Changing an antibody against an Hpt domain-containing protein from Flavobacterium

Target sequence: MAIHYNLAKVYAISDDDKDFVLQIVKLFVEEVPLDVKQIKEGINAKDYDHAYGYAHKINPTLSLLGMEAAHDEILQIEQWAKKQRQEKRN

Starting VH and VL, each numbered sequentially along its chain: VH: QVQLVQSGSELKKPGASVRISCKASGYTFTKYEINWVRQAPGQGLEWMGWIRVNIRRPTYAQAFTGRFVFSLDTSVNTAYLQINSLEAGDTAVYYCARGEREGSLYFTYWGQGTLVTVSS VL: QSALTQPPSASGSPGQSVTISCTGTSSNIGAGFDVSWYQQHPGSAPKLIIYEDSERASGVPDRFSGSKSGNTASLTVSGLQAEDEADYYCSSYDLLKGLVFGGGTKLTVL

Predicted complex (target, then binder):
Amino acid sequence: MAIHYNLAKVYAISDDDKDFVLQIVKLFVEEVPLDVKQIKEGINAKDYDHAYGYAHKINPTLSLLGMEAAHDEILQIEQWAKKQRQEKRN
Amino acid sequence: QVQLVQSGSELKKPGASVRISCKASGYTFTKYEINWVRQAPGQGLEWMGWIRVNIRRPTYAQAFTGRFVFSLDTSVNTAYLQINSLEAGDTAVYYCARGEREGSLYFTYWGQGTLVTVSS
Amino acid sequence: QSALTQPPSASGSPGQSVTISCTGTSSNIGAGFDVSWYQQHPGSAPKLIIYEDSERASGVPDRFSGSKSGNTASLTVSGLQAEDEADYYCSSYDLLKGLVFGGGTKLTVL
Repeated sequence: MAIHYNLAKVYAISDDDKDFVLQIVKLFVEEVPLDVKQIKEGINAKDYDHAYGYAHKINPTLSLLGMEAAHDEILQIEQWAKKQRQEKRN
Repeated sequence: QVQLVQSGSELKKPGASVRISCKASGYTFTKYEINWVRQAPGQGLEWMGWIRVNIRRPTYAQAFTGRFVFSLDTSVNTAYLQINSLEAGDTAVYYCARGEREGSLYFTYWGQGTLVTVSS
Repeated sequence: QSALTQPPSASGSPGQSVTISCTGTSSNIGAGFDVSWYQQHPGSAPKLIIYEDSERASGVPDRFSGSKSGNTASLTVSGLQAEDEADYYCSSYDLLKGLVFGGGTKLTVL
């Protein structure tokens, strides 16, 4: 499945600064996959604080990059982890 | 109880190197990033970067991508900041810090700070 | 220049309220990243007061409150006490710069 993204927001924020857009994409490629791996590990280990922390961290970046499907999935994971954390505390 | 205990103050000459230690206790060291924050005398806080302890991967703020090196010794739960080719402008208090949750972008726990003075 | 703009100083009398602003940009606060606030007394490490825009850290009195709207966050200290005299820093995440701090606000209690 192809990864869906839309850089329109990034170009709009940067006033079409191509170097800014390239830096954002570079940081995404370098950092976000590491954070996604951490989310998966947290879910598998039932470490809900771990999963929540990384999901919350990358949430705004996914929205900015127009990755609507990935952003929606991260929001669901974030809400799921928060609910599980509350139930574990009770 | 989470604690970050840093090494003592340093007095150095320009061109020398210094290594600041940050010993962690009270938690699983490899689960959390360690952040480094600089504060020059009379100035504000400046984030230098972090290290992902579990994979030993440093990330540096742009201003700190040269002479500054983050490293670890996980056998003693210690993070290190090394500053090479010291300049007078490196005079500052250096803090290590950790977030409340893994991946947090805010710092609940701080070391006491290490003053590095660079004087010719 | 700090990525987040704070007034350099603020003041109030005991019992009054003071609000400290923190204005960011579309690459940090405006992109949806959380704001946190730190208190720093002279000679001490910073202490977390507010995280995730409005959540008080453990042990922080309820007279400290935080809010965020658009690119601007606010820390309000009500019922000012002498011990509130300190430097206050906001912080957020910037897409290019990583974690960023405001330049700090020196709060004086008159």

All structures and binding effects described here come from computation, and none has been measured.

What happens when VL phenylalanine 33, in CDR-L1, is changed to leucine?

Result: The variant is predicted to bind worse than the starting design. Phe33 rests against target Pro60, a common pairing of aromatic and proline rings. With leucine, the complex cannot be modelled reliably, so its contacts are unknown.

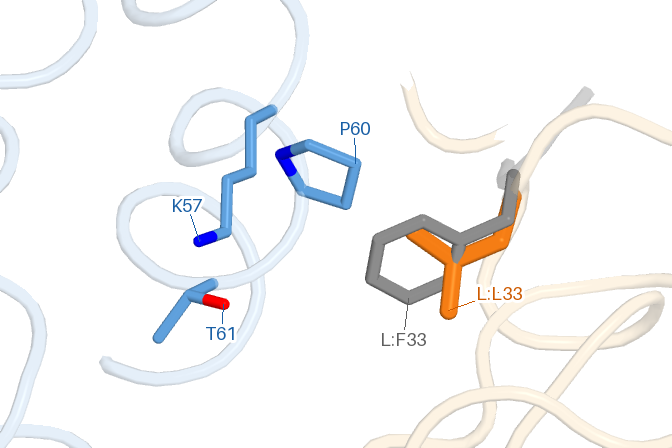
VL phenylalanine 33 to leucine near target Lys57, Pro60 and Thr61, with the old side chain gray, the new one orange and target residues blue. Dashes in these pictures mark polar contacts in a single prediction; a bond that most other predictions lack is treated as absent in the text.

What about VL phenylalanine 33 to aspartate?

Result: Predicted binding is worse again. Aspartate still touches target Pro60, but offers a small charged group to a nonpolar ring. Together, the two swaps suggest that this spot prefers a broad aromatic face.

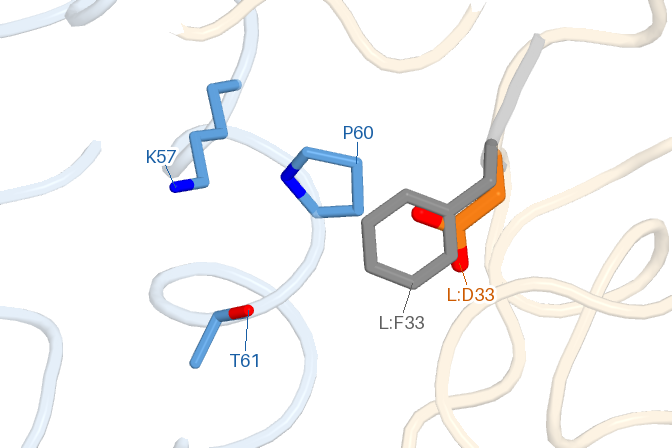
VL phenylalanine 33 to aspartate, with target Lys57, Pro60 and Thr61.

How does a VH variant fare with glutamate 33 to glycine, arginine 52 to glutamate, glutamate 102 to aspartate and glycine 103 to proline?

Result: It is predicted to bind about as well as the start. Position 33 gives up its hydrogen bond to target Tyr54, and Glu52 makes one instead, at the cost of Arg52's salt bridges to target Glu31 and Asp35. Asp102 keeps contact with target Tyr54 but loses His50, while Pro103 settles against target Gly53, Tyr54 and Lys57. Other contacts shift too, and gains and losses may cancel.

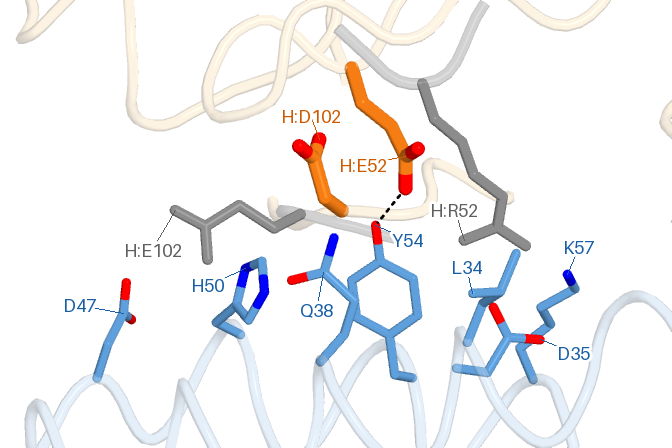
VH arginine 52 to glutamate and glutamate 102 to aspartate, with target Asp35, His50, Tyr54 and Lys57.

What follows from VH lysine 31 to glutamine, threonine 59 to isoleucine and glutamate 102 to aspartate, plus VL leucine 96 to threonine?

Result: This combination is predicted to bind worse, with no dependable pose. In the starting design, Lys31 pairs with target Asp47, Thr59 and Glu102 hydrogen-bond to target Glu31 and His50 respectively, and Leu96 lies against target Phe20, Gln23 and Ile24. Any of these could suffer.

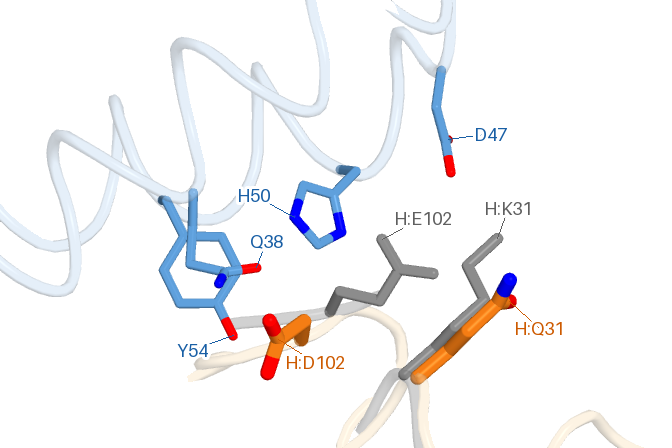
VH glutamate 102 to aspartate and lysine 31 to glutamine, laid onto the earlier design's pose, with target Gln38, Asp47, His50 and Tyr54.

What does VH arginine 57 to asparagine do in CDR-H2?

Result: The model expects it to bind worse and finds no convincing placement. Arg57 forms a salt bridge with target Glu31 and leans on Leu34. Short, neutral asparagine probably lacks the reach and charge to stand in.

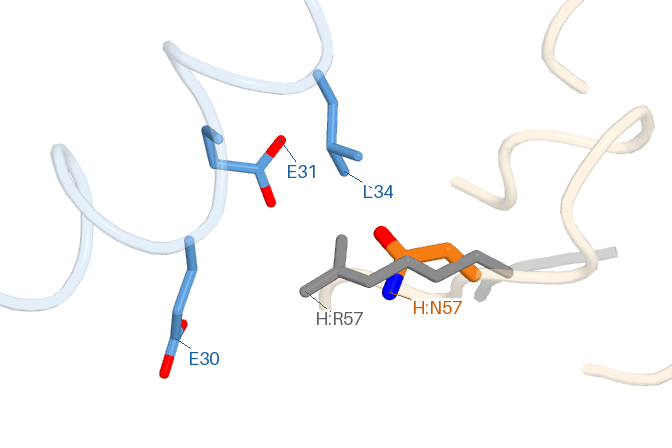
VH arginine 57 to asparagine, with target Glu30, Glu31 and Leu34.

And VH arginine 52 to threonine, in the same loop?

Result: Binding is predicted to be worse, and the pose is uncertain. Arg52 sits close to the like-charged target Lys57, but pairs with target Glu31 and Asp35 and touches Leu34. Threonine cannot form those salt bridges, although the earlier variant with Glu52 held level without them when other residues also changed.

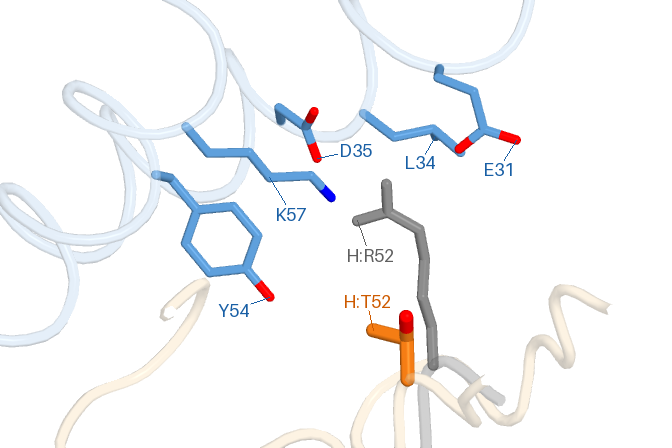
VH arginine 52 to threonine, with target Glu31, Leu34, Asp35, Tyr54 and Lys57.

How does VH threonine 59 to alanine compare?

Result: Predicted binding is essentially unchanged, and the starting design remains the current lead. Alanine has no hydroxyl to hydrogen-bond with target Glu31 and only grazes it, so that bond appears to contribute little.

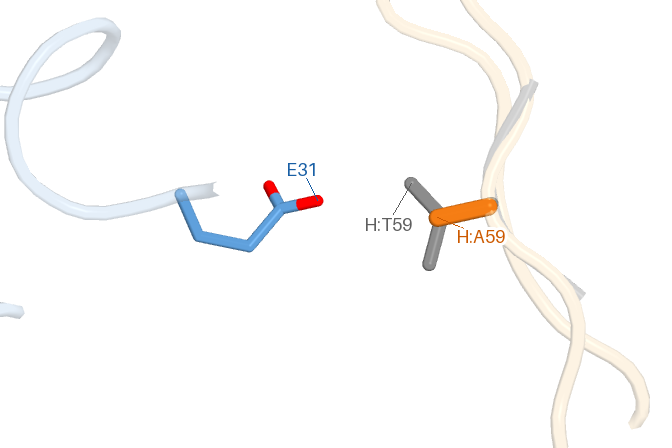
VH threonine 59 to alanine, with target Glu31.

What comes of VH glycine 103 to methionine with VL alanine 31 to leucine, glutamate 52 to valine and leucine 96 to tryptophan?

Result: The variant is predicted to bind far worse, and no trustworthy complex emerges. Gly103 had been skimming target Gly53, Tyr54 and Lys57, Ala31 target Pro60, and Glu52 target Tyr52 and His56. Leu96 was already packed against target Phe20, Gln23 and Ile24. The added bulk may crowd the interface, but no single swap can be blamed.

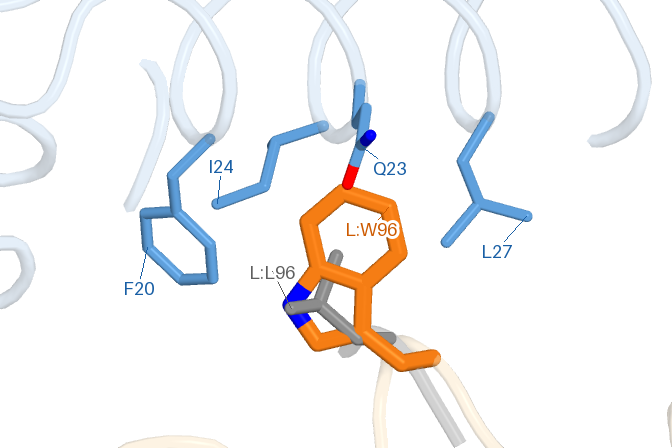
VL leucine 96 to tryptophan, with target Phe20, Gln23, Ile24 and Leu27.

What if VH takes asparagine 54 to arginine, glutamate 100 to aspartate, arginine 101 to asparagine and glycine 103 to alanine?

Result: This variant is predicted to bind better and becomes the current lead, carrying all four swaps forward. In CDR-H2, Arg54 hydrogen-bonds to target Gln38, which asparagine only brushed. In CDR-H3, Arg101 had touched target Tyr52 while lying near the like-charged Arg85; Asn101 avoids that repulsion and bonds to the backbone of target Asp49. Asp100 just reaches the same residue, and Ala103 sets a methyl group against target Gly53 and Tyr54.

Elsewhere, VL Glu52 gains a hydrogen bond to target Tyr52, and VL Ser27 meets Phe20. VH Glu33 loses its bond to target Tyr54, VH Trp50 leaves Lys57, and VH Arg52 loses its salt bridge to Glu31. The credit belongs to the set as a whole.

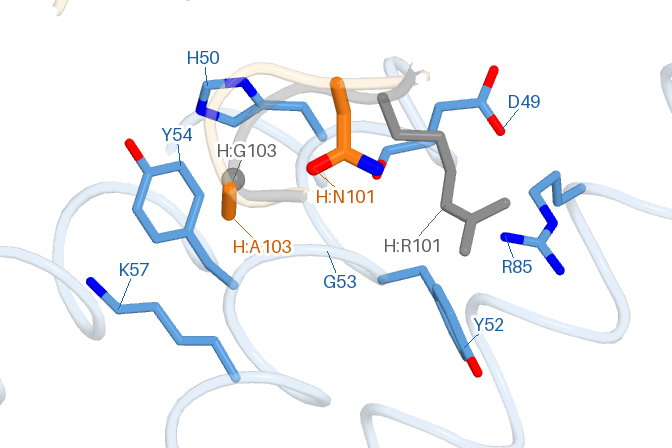
VH arginine 101 to asparagine and glycine 103 to alanine, with target Asp49, Tyr52, Gly53, Tyr54 and Arg85.

How do VH arginine 52 to tryptophan and alanine 103 to arginine affect this lead?

Result: Predicted binding is far worse, with no reliable pose. Ala103 fits close against target Gly53 and Tyr54, where arginine would bring bulk and a positive charge near target Lys57. Tryptophan removes Arg52's charge from beside that lysine but adds a large, rigid ring. Either could disturb the fit.

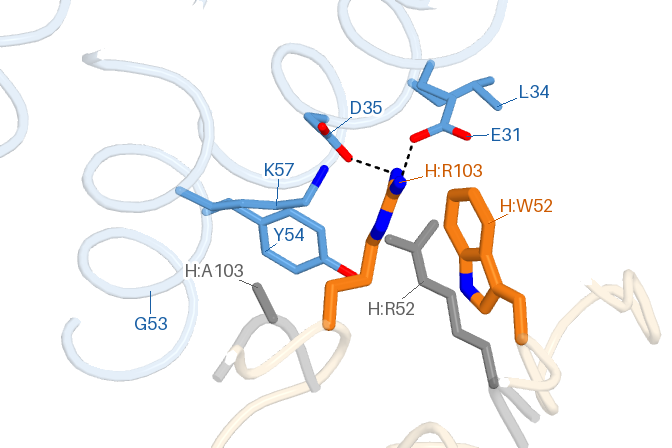
VH alanine 103 to arginine and arginine 52 to tryptophan, with target Asp35, Gly53, Tyr54 and Lys57.

What about VH arginine 52 to glycine on its own?

Result: It is predicted to bind worse than the current lead. Arg52's only notable interaction here is its apparently unfavorable approach to target Lys57, and glycine makes no lasting contact. The contacts do not explain the decline.

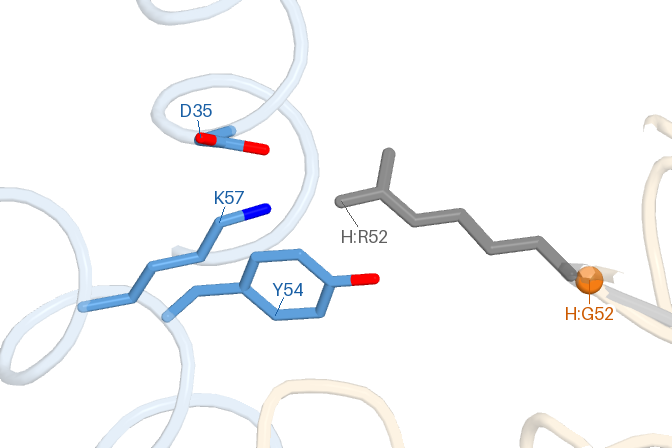
VH arginine 52 to glycine, with target Asp35, Tyr54 and Lys57.

What is the effect of VH aspartate 100 to asparagine with VL leucine 95 to tryptophan?

Result: The pair is expected to bind worse. In CDR-L3, Leu95 touches target Ile24, and tryptophan spreads further onto Leu27, Pro60, Thr61 and Leu64. VH Arg57 also regains its salt bridge to target Glu31. However, Asn100 loses a faint contact with target Asp49, and VL Ser27 leaves Phe20. Wider contact evidently does not guarantee a better prediction.

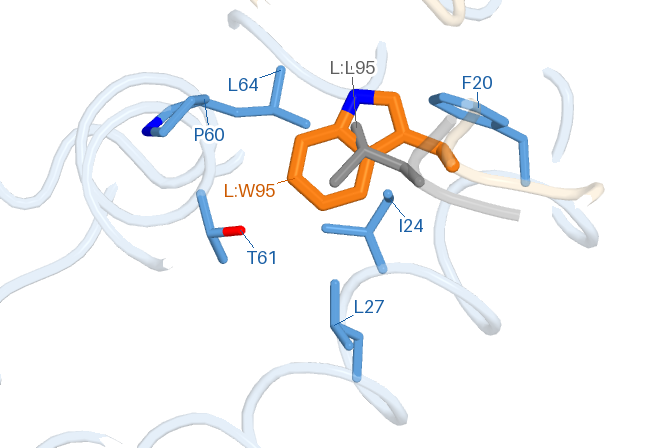
VL leucine 95 to tryptophan, with target Ile24, Leu27, Pro60, Thr61 and Leu64.

What happens with VH lysine 31 to valine and asparagine 101 to arginine?

Result: The computation has this variant binding far worse. Valine gives up the salt bridge to target Asp47, and Arg101 trades the backbone bond at target Asp49 for contact with Tyr52 and Gly53. VH Arg54 and VL Glu52 lose their hydrogen bonds, and VH Glu102 nears the like-charged target Asp47. VH Glu33 recovers its bond to target Tyr54, but the polar losses probably outweigh it.

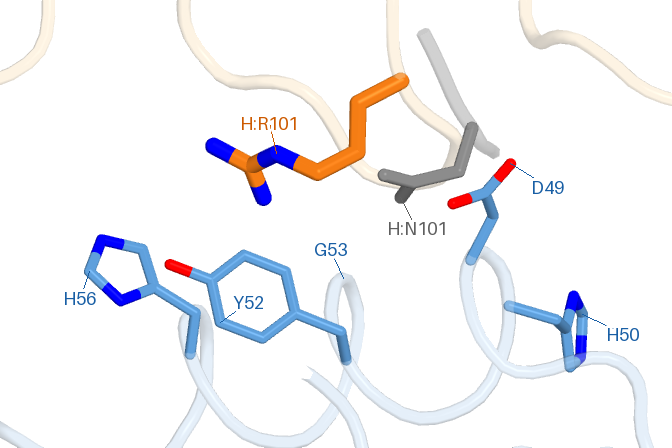
VH asparagine 101 to arginine, with target Asp49, Tyr52 and Gly53.

How does VH respond to lysine 31 to arginine, arginine 52 to histidine, alanine 103 to methionine and leucine 105 to arginine?

Result: Together they are predicted to bind worse. Arg31 preserves the salt bridge to target Asp47, while His52 only grazes target Tyr54. Met103 lies on target Tyr54 and Lys57 but leaves Gly53, and Arg105 brushes Lys57 where leucine had no steady contact. VH Asn101 gains a bond to target Arg85, but VH Arg54 loses its bond to Gln38. The longer side chains may nudge the loops out of place.

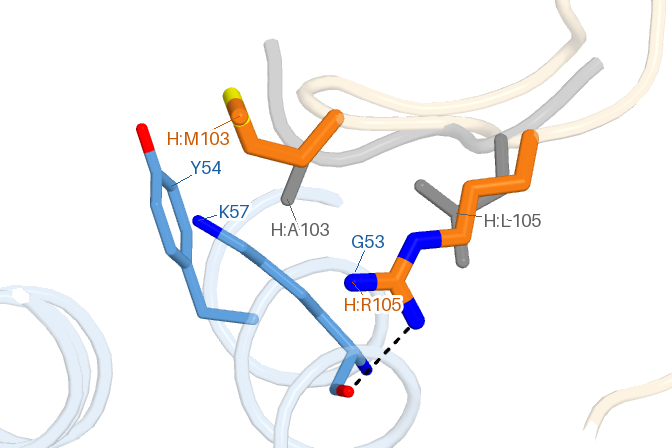
VH alanine 103 to methionine and leucine 105 to arginine, with target Gly53, Tyr54 and Lys57.

What do VH glutamate 33 to glutamine and VL leucine 99 to isoleucine do?

Result: They are predicted to bind better, and both stay in the new lead. Neither position holds a steady target contact before or after. VH Ala103 gains contact with target Lys57, while VL Ser27 leaves Phe20. The effect may be indirect, through charge or loop support, but the contacts give no clear reason.

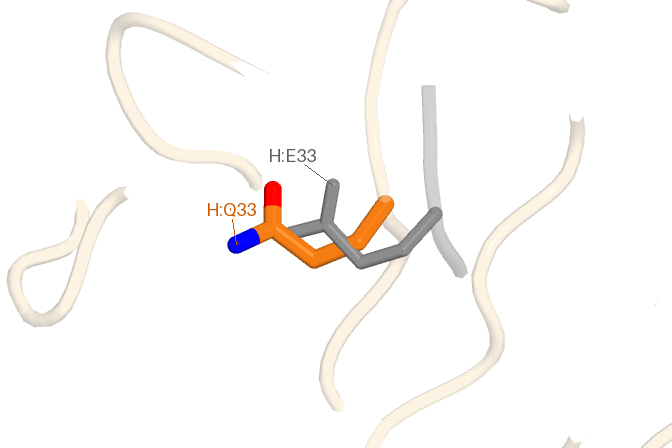
VH glutamate 33 to glutamine, with no target residue near enough to draw.

What about VL serine 26 to tyrosine, in CDR-L1?

Result: Predicted binding is better, and this variant becomes the current lead. Serine touches only target Ile13, whereas tyrosine covers Ile13, Ser14 and Phe20, and neighboring VL Ser27 returns to Phe20. The ring probably helps by covering exposed, largely nonpolar surface that serine is too small to span.

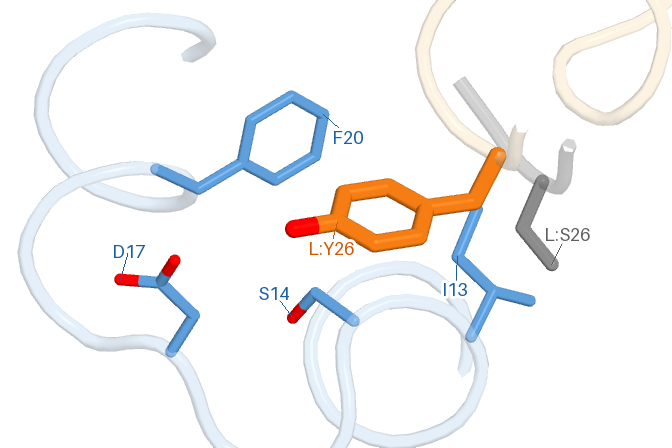
VL serine 26 to tyrosine, with target Ile13, Ser14, Asp17 and Phe20.

And VL glutamate 52 to tyrosine, in CDR-L2?

Result: This swap is predicted to bind worse, so glutamate stays. The new ring lies against target Tyr52 and His56, but glutamate's hydrogen bond to Tyr52 disappears, and VL Asp34 no longer packs against His56. A hydrogen-bond acceptor like the carboxylate seems to suit this spot better than extra bulk.

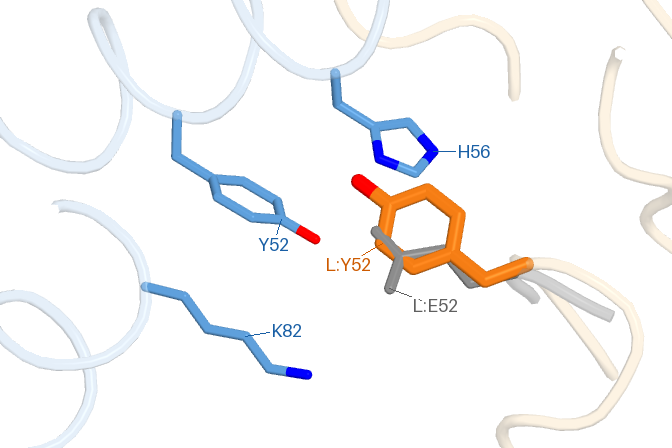
VL glutamate 52 to tyrosine, with target Tyr52, His56 and Lys82.

The best design overall is the variant that introduced VL Tyr26. It also carries VH Gln33, Arg54, Asp100, Asn101 and Ala103 and VL Ile99, and is predicted to bind far better than the start, with a confidently modelled interface.

Final sequences: VH: QVQLVQSGSELKKPGASVRISCKASGYTFTKYQINWVRQAPGQGLEWMGWIRVRIRRPTYAQAFTGRFVFSLDTSVNTAYLQINSLEAGDTAVYYCARGDNEASLYFTYWGQGTLVTVSS VL: QSALTQPPSASGSPGQSVTISCTGTYSNIGAGFDVSWYQQHPGSAPKLIIYEDSERASGVPDRFSGSKSGNTASLTVSGLQAEDEADYYCSSYDLLKGIVFGGGTKLTVL

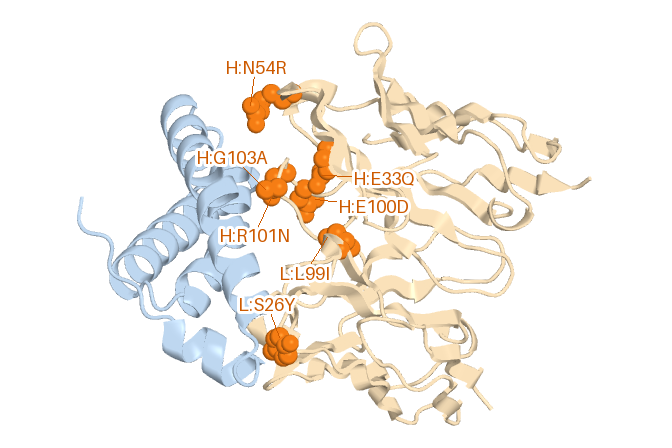
The whole final complex, with the target pale blue, the binder pale orange and side chains that differ from the start as orange spheres.

What does this target want from a binder? On the VL side, the predictions favor aromatic rings at position 26, over target Ile13 and Phe20, and at 33, against Pro60. Leucines at VL 95 and 96 cover target Ile24, Phe20 and Gln23, while VL Asp34 and Glu52 hydrogen-bond to target His56 and Tyr52.

On the VH side, they favor a positive residue at 31 for target Asp47, a long hydrogen-bond donor at 54 for Gln38, a compact neutral residue at 101 beside Asp49, and a small one at 103 against Gly53 and Tyr54, with VH Glu102 on His50 and Tyr54. These preferences rest on combined swaps and are less certain. Single swaps support keeping the arginines at VH 52 and 57, while VH 59 tolerates alanine.

The predictions disfavor leucine or aspartate at VL 33 and tyrosine at VL 52. Every variant with methionine or arginine at VH 103, or tryptophan at VL 95 or 96, also fares worse in the models, though always alongside other swaps.